Side-chain preferences of a minibinder against a HIT family protein

The target was a HIT family protein from Micrococcales: MATRSHEPQQYVCPFCQLQRGNFDEWNRPSDIVAVSEHAYARVAPKWWPNNPGAVLVMPRMHVENIYALPSDIGHDLWDLTQRIATGVRASYDCEGTSIRQHNEPAGDQDVWHVHVHVFPRFVGDELYLRHRESEWVTPDERAHFGQLLRRELGEPIDFGELGTPLG

The starting design was an 80-residue minibinder: GDDEDEEELKAAGLSPDEVSRLMVRYIRLRWRFKSFMQRFDPGSPKDQRQLRRFRRELREFERRHPRVARRLERILRRRR

Co-folded model of the target and the binder:
């Protein structure tokens, strides 16, 4: 039997759309925070009640879940995740960070492309008790978080670097 | 628009770095307040104390940084 997959045939991946420069209300160039050889990071378009400005870190290659993630890409993905967590800690006045990655429906995956969440944490924020309470946030509000993080990380990103598709 | 807002804040002596940090701080406070109000229980003494804390923090920020507060208000009004 083939490896289990939850991705629909001909899936239109929202993270790949952002990388390809197919922008919309949920995918803006100002969302991009950092880019590495095999990964990139963006301000999340949905925020939890007490954790605004969370960041998603994704491989540039379309990979559905962690089981198919090539090791060299995973190393780069984690290095970028560490940079993002450090930048969030440095610039958000948060008391800590949490990192989550979800696989398959039972693991709470709902976008079929590996993505690592980096959450700013505050004592009493109840992130794990309220994991289903995310809400969409406006592009203009997200843009300020992206700008802050790019400045903190020393990573000015122009549209051209991320508008180029990855094979 | 946004360029005019940025020039106004610069003329008030705020650097782009300062504006960025203040905007993020205010957006975070407003987001948390909105989310708190969605589950606010007026009969809860704990919730009443938290409401007073949010209102105090918002008033203090808005008094100290009125131009930043006005910029966010314009952003939120565009959604209406």
């Amino acid at each position: 039997m083939a490896t289990r997959s939850h991705e629909p045939q001909q899936y239109v991946c929202p993270f790949c759309q952002l990388q390809r420069g197919n922008f919309d209300e949920w995918n803006r160039p100002s969302d991009i925070v950092a880019v590495s050889e095999h990964a990139y990071a963006r301000v999340a378009p949905k925020w939890w009640p007490n954790n605004p400005g969370a960041v998603l870190v994704m491989p540039r290659m379309h990979v559905e879940n962690i089981y198919a993630l090539p090791s060299d890409i995973g190393h780069d993905l984690w290095d970028l995740t560490q940079r993002i967590a450090t930048g969030v800690r440095a610039s958000y006045d948060c008391e800590g960070t949490s990192i989550r990655q979800h696989n398959e429906p039972a693991g709470d995956q709902d976008v079929w492309h590996v993505h690592v969440h980096v959450f700013p944490r505050f004592v009493g924020d109840e992130l794990y008790l309220r994991h289903r309470e995310s809400e969409w946030v406006t592009p203009d509000e997200r843009a300020h978080f992206g700008q802050l993080l790019r400045r903190e990380l020393g990573e000015p990103i122009d549209f051209g670097e991320l508008g180029t598709p990855l094979g | 628009g946004d360029d005019e807002d940025e020039e106004e804040l610069k003329a008030a002596g705020l650097s782009p770095d300062e504006v960025s940090r203040l905007m993020v701080r205010y957006i975070r406070l407003r987001w948390r307040f909105k989310s708190f109000m969605q589950r606010f229980d007026p009969g809860s003494p704990k919730d009443q104390r938290q409401l007073r804390r949010f209102r105090r923090e918002l008033r203090e920020f808005e008094r100290r940084h009125p131009r930043v507060a006005r910029r966010l208000e314009r952003i939120l009004r565009r959604r209406r």

The target site combined loops bearing Trp47, Pro49, Pro52 and Phe122 with a helix presenting His144, Phe145 and Leu148, among charged residues such as Asp93, Glu141 and Arg151. The binder engaged it mainly through helix 2, with support from helix 4. All structures and binding effects described here were computed rather than measured.

The first trial changed binder Arg25 to Lys, Trp31 to Phe, Ser35 to Ala and Arg79 to Lys. Arg25 had paired with target Asp93, and Arg79 had touched target Thr138. Trp31 had lain against target Trp47, Pro49, Pro52, Glu135 and Val137, and it and Ser35 had hydrogen-bonded to the target backbone. Predicted binding deteriorated sharply. Phe31 kept most of the packing, but both backbone bonds and the salt bridge disappeared, and any of these losses may have contributed.

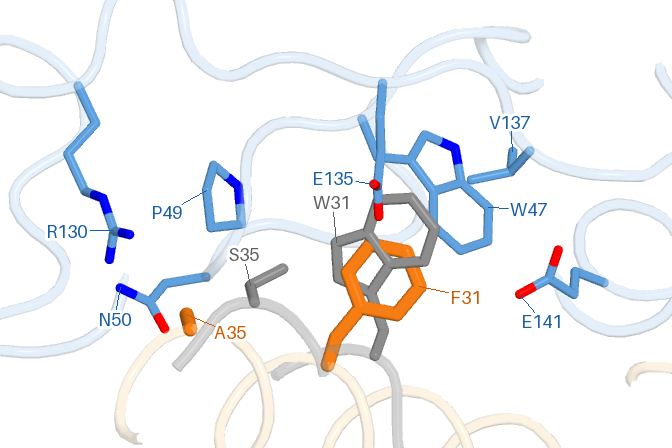
Binder Trp31 to Phe and Ser35 to Ala near target Trp47 and Pro49, with old side chains gray, new ones orange and target residues blue. Only one of the repeated predictions is pictured each time, with dashes for its possible hydrogen bonds; only those that persist from model to model count as bonds in the text.

The second trial changed binder Ser20, which grazed target Gln147, Leu148 and Arg151, to Phe, and the loop-bound Trp31 to Tyr. The pair was predicted to be strongly affinity-reducing. No reliable pose emerged, so contacts could not explain the result.

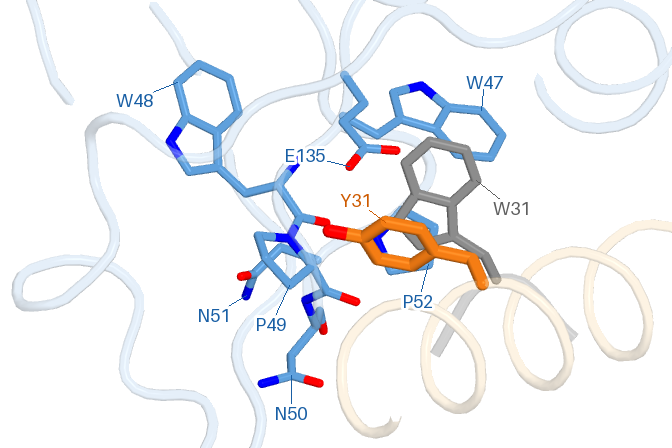
Binder Trp31 to Tyr, laid onto the earlier pose beside target Trp47, Trp48 and Pro49.

The third trial changed only binder Arg25, the partner of target Asp93, to Lys. Against the current lead, still the starting design, modelled binding was judged equivalent, and the substitution was not kept. Lys25 made no lasting contact, suggesting that this salt bridge was dispensable.

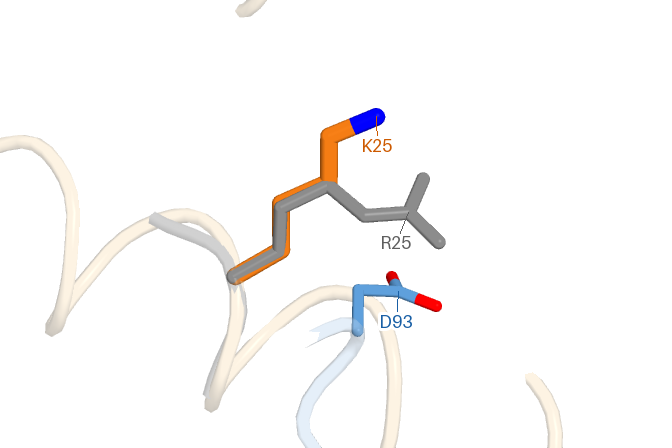
Binder Arg25 to Lys beside target Asp93.

The fourth trial changed binder Arg28 to Phe. The arginine had rested on target Pro52 and Phe122, bonded to the Tyr92 backbone and paired with Asp93. The computed effect was neutral, leaving the current lead unchanged. Phe28 met target Pro52, Phe122 and Phe145, and this nonpolar packing perhaps offset the lost polar contacts.

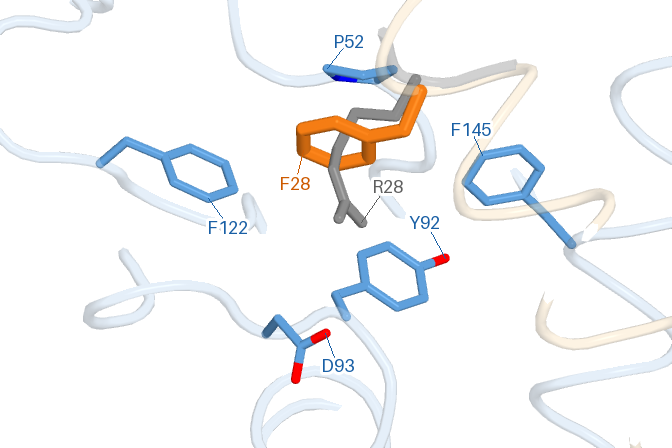
Binder Arg28 to Phe among target Pro52, Asp93, Phe122 and Phe145.

The fifth trial changed binder Ser20, in only glancing contact with the target helix, to Asp. Predicted binding improved, and the variant became the current lead. Asp20 hydrogen-bonded to target His144 and Gln147, touched Leu148 and formed a salt bridge with Arg151. A short carboxylate apparently suited this cluster of hydrogen-bond donors and positive charge.

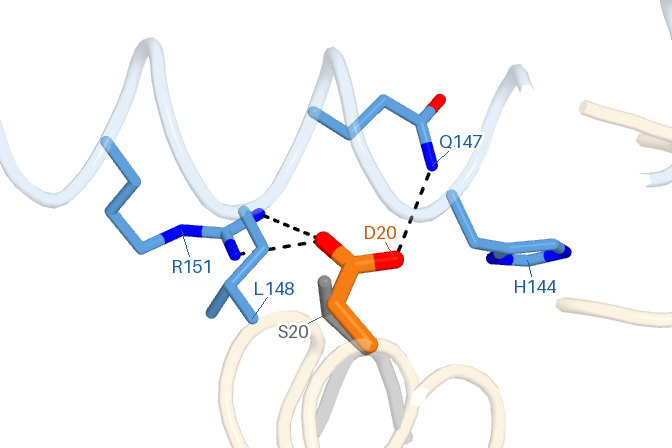
Binder Ser20 to Asp beside target His144, Gln147, Leu148 and Arg151.

The sixth trial changed binder Ser35, hydrogen-bonded to the backbone of target Pro49, to Val. The substitution was predicted to reduce affinity. Val35 still touched the proline but lacked the bond, and binder Asp17 lost its salt bridge to target Arg151. The branched side chain may have fitted poorly against the loop.

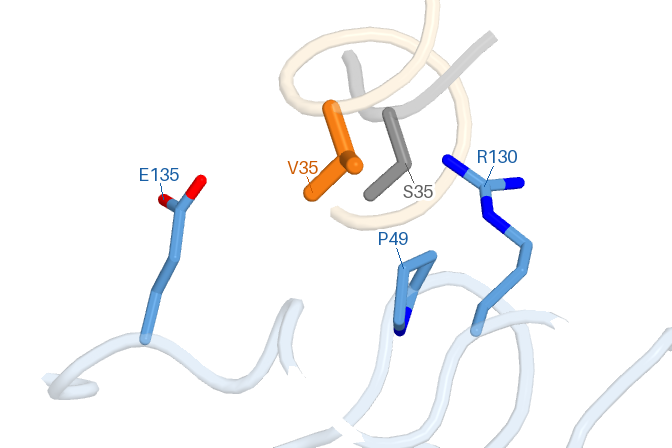
Binder Ser35 to Val near target Pro49, Arg130 and Glu135.

The seventh trial changed binder Gly1 to Thr, Asp20 to Phe and Val24 to Ile. Gly1 had made no stable contact, Asp20 had held its polar network, and Val24 had nestled against target His144, Phe145 and Leu148. Modelled binding was judged far worse than that of the current lead. The binder could not be placed with confidence, so crowding against the target helix remained only a conjecture.

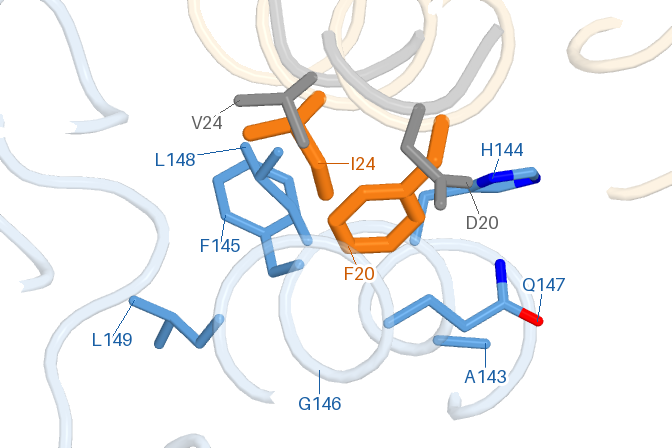
Binder Asp20 to Phe and Val24 to Ile, laid onto the earlier pose beside target His144, Phe145 and Leu148.

The eighth trial changed binder Asp20 to Ala, Ile27 to Glu and Arg78 to His. Asp20 and Arg78 had paired with target Arg151 and Asp140, respectively, while Ile27 had touched target Trp47, Glu141 and Phe145. The computed effect was unfavorable. Both salt bridges vanished, and Glu27 sat close to target Glu141, so charge repulsion plausibly compounded their loss.

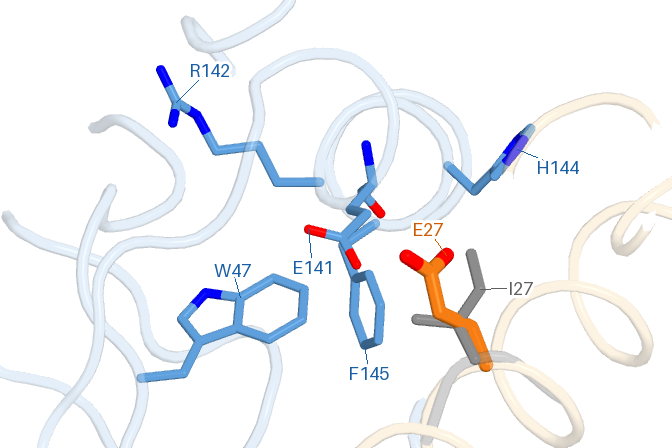
Binder Ile27 to Glu among target Trp47, Glu141 and Phe145.

The ninth trial changed binder Arg28, Arg71 and Ile75 each to Leu. The arginines had hydrogen-bonded to the target Tyr92 backbone and His144, respectively, and Ile75 had touched target Asp140. Predicted binding deteriorated. Leu28 and Leu75 still lay against the target, but Leu71 disengaged. Because Phe28 had forfeited the backbone bond without penalty, the loss at position 71 or leucine's smaller surface at 28 seemed likelier causes.

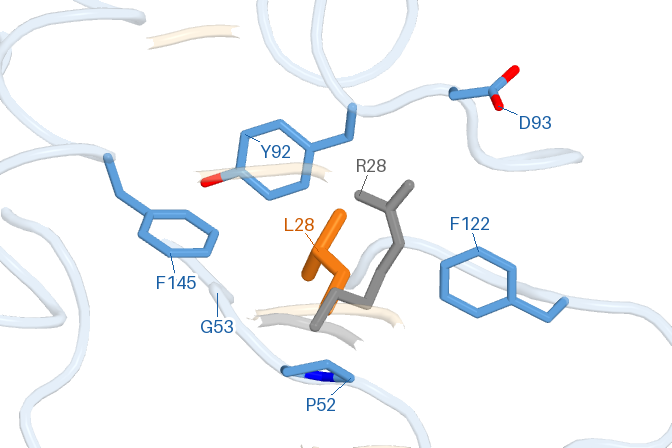
Binder Arg28 to Leu among target Pro52, Tyr92, Phe122 and Phe145.

The tenth trial changed binder Glu18 to Gln, Trp31 to His, Ser35 to Ala and Arg79 to Lys. Glu18 had lacked a regular partner, Trp31 and Ser35 had gripped the target loop around Pro49, and Arg79 had met target Thr138 and Glu141. The set was predicted to be affinity-neutral and was not adopted. His31 packed less extensively but hydrogen-bonded to target Glu141, while the Ala35 backbone bonded to target Arg130, possibly in compensation. The tolerance of Ala35 and Lys79 here, and of Lys25 earlier, cast suspicion on Phe31 in the first trial.

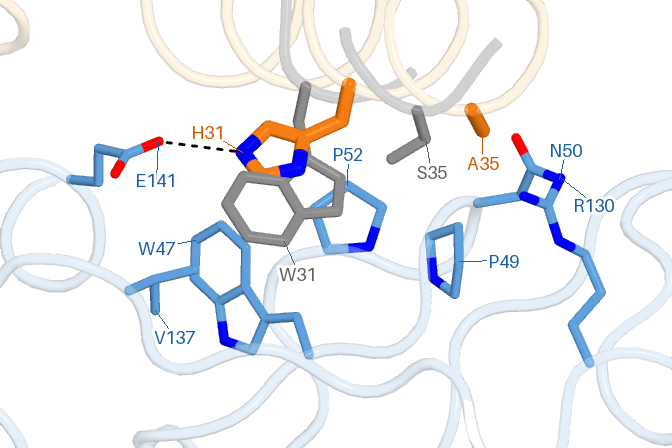
Binder Trp31 to His and Ser35 to Ala near target Trp47, Pro49, Arg130 and Glu141.

The eleventh trial changed binder Asp20 to Asn, Arg32 to His and Leu72 to Trp. Asp20 had paired with target Arg151, Arg32 had brushed target Pro49 and Asn50, and Leu72 had made no persistent contact. Modelled binding was judged better, and this variant became the current lead. Asn20 lost the salt bridge but still bonded to target His144. His32 bonded to the target Asn50 backbone and touched Phe122, while Trp72 reached target Glu141. Together, the added contacts probably outweighed the loss.

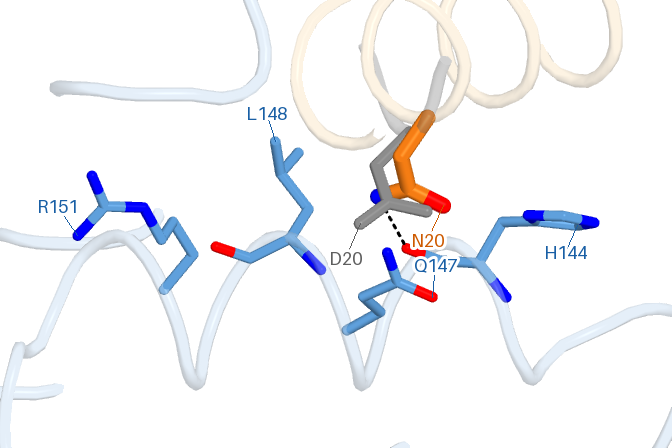
Binder Asp20 to Asn beside target His144, Gln147 and Arg151.

The twelfth trial changed binder Trp31 to Arg. The tryptophan had covered target Trp47, Pro49, Pro52 and Val137 and bonded to the Trp48 and Pro49 backbone. The computed effect was strongly unfavorable. Arg31 retained only packing against target Trp47 and Pro52, suggesting that a flexible, charged chain could not replace a flat, hydrogen-bonding ring.

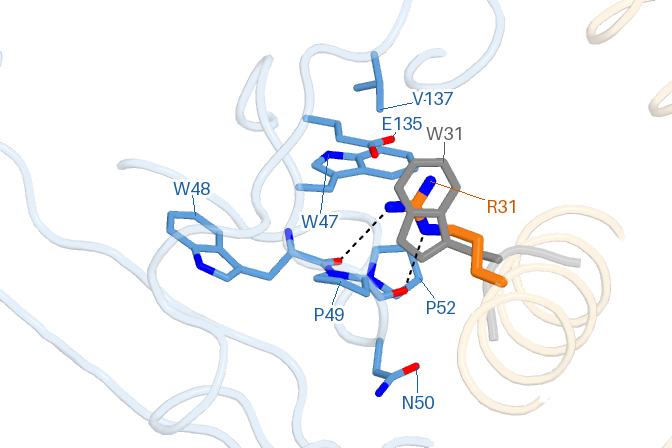
Binder Trp31 to Arg among target Trp47, Trp48, Pro49 and Pro52.

The thirteenth trial changed binder Asn20 to Asp and Ser35 to Ala. Asn20 had contacted target His144 and Gln147, and Ser35 had by then bonded to target Asn50 and Arg130. Predicted binding improved, and both substitutions were carried forward. Asp20 regained its bridge to target Arg151, while Ala35 touched target Pro49 and bonded through its backbone to Arg130. The restored charge pair was a plausible contributor, although the substitutions were not separated.

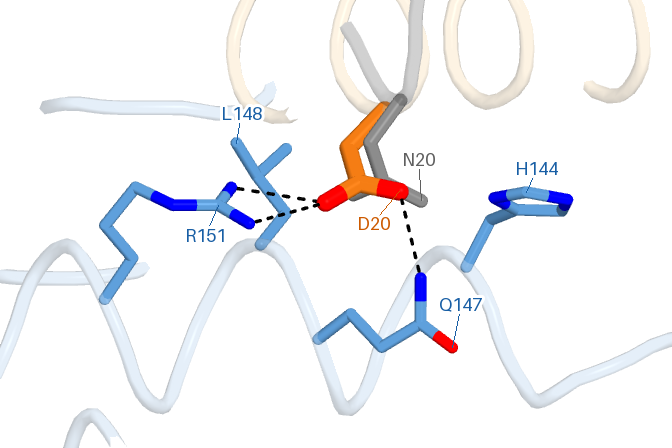
Binder Asn20 to Asp beside target His144, Gln147 and Arg151.

The fourteenth trial changed binder Asp17 to Glu, Asp20 to Asn, His32 to Phe and Arg39 to Leu. Both aspartates had paired with target Arg151, His32 had bonded to target Asn50, and Arg39 had paired with target Glu133. The combination was predicted to reduce affinity greatly. The new residues all touched the target, but those salt bridges and the Asn50 bond were gone, suggesting that packing could not make up for them.

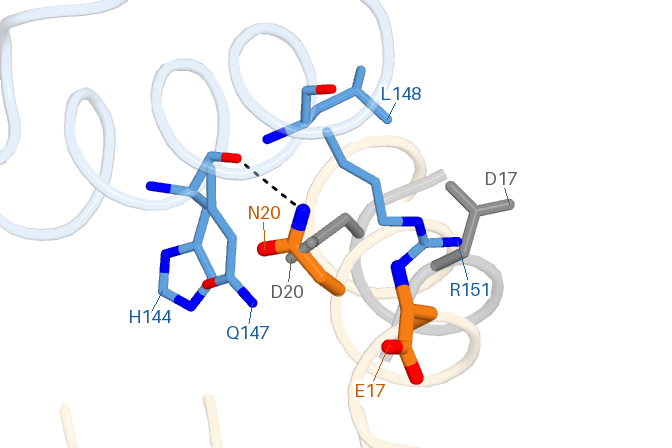
Binder Asp20 to Asn and Asp17 to Glu near target His144, Gln147 and Arg151.

The fifteenth trial changed binder Asp20, paired with target Arg151, to Lys, and Ile27, resting on target Trp47 and Phe145, to Phe. Against the current lead, modelled binding was judged far worse. Charge repulsion and excess bulk were both conceivable, but there was no dependable pose to support either.

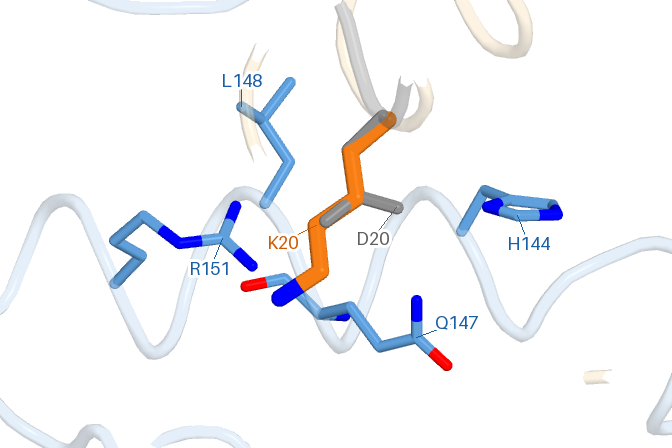
Binder Asp20 to Lys, laid onto the earlier pose beside target His144, Gln147 and Arg151.

The sixteenth trial changed binder Asp5 to Ser, Arg67 to Ala, Arg78 to Lys and Arg79 to Lys. The first two had lacked stable target contacts, whereas Arg78 and Arg79 had paired with target Asp140 and Glu141, respectively. The computed effect was favorable, and all four were kept. Lys78 only skimmed target Asp140, while Lys79 preserved its salt bridge and also touched target Thr138. These small shifts did not clearly explain the gain.

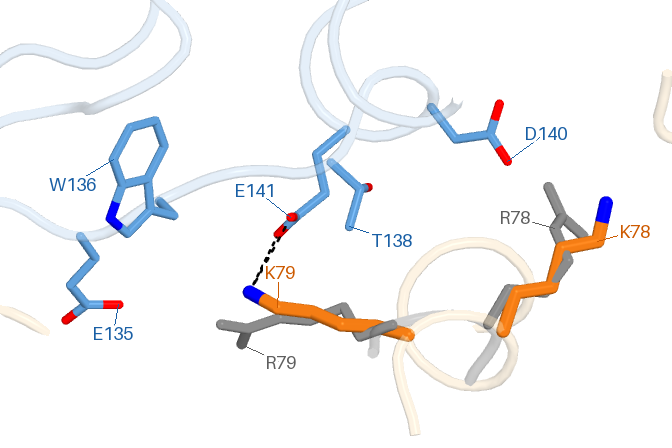
Binder Arg79 to Lys and Arg78 to Lys near target Thr138, Asp140 and Glu141.

This variant was the best overall, with a confidently modelled interface and far better predicted binding than the starting design: GDDESEEELKAAGLSPDEVDRLMVRYIRLRWHFKAFMQRFDPGSPKDQRQLRRFRRELREFERRHPAVARRWERILRKKR

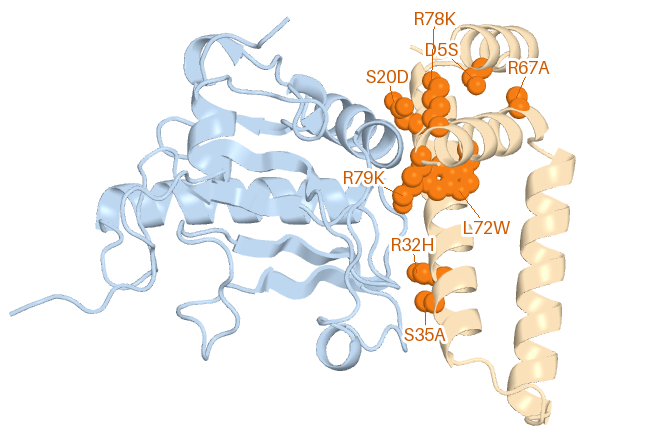
The final complex, with the target pale blue, the binder pale orange and side chains that differ from the start as orange spheres.

Overall, the predictions favored an interface carried by binder helix 2. Against the target helix, they favored short acidic side chains at 17 and 20 facing target Arg151, with the clearest evidence for Asp20, beside the compact, nonpolar Val24 and Ile27. Against the target loops, they favored a hydrogen-bonding ring at 31 (Trp, with His tolerated in one combination) and a small residue at 35, while position 28 accepted Arg or Phe. Binder His32 near target Asn50, and Trp72 and Lys79 near target Glu141, were supported only as parts of combinations. The predictions argued directly against Arg at 31 and Val at 35 and, less certainly because other substitutions accompanied them, against Phe or Tyr at 31, Phe or Lys at 20, and Glu or Phe at 27.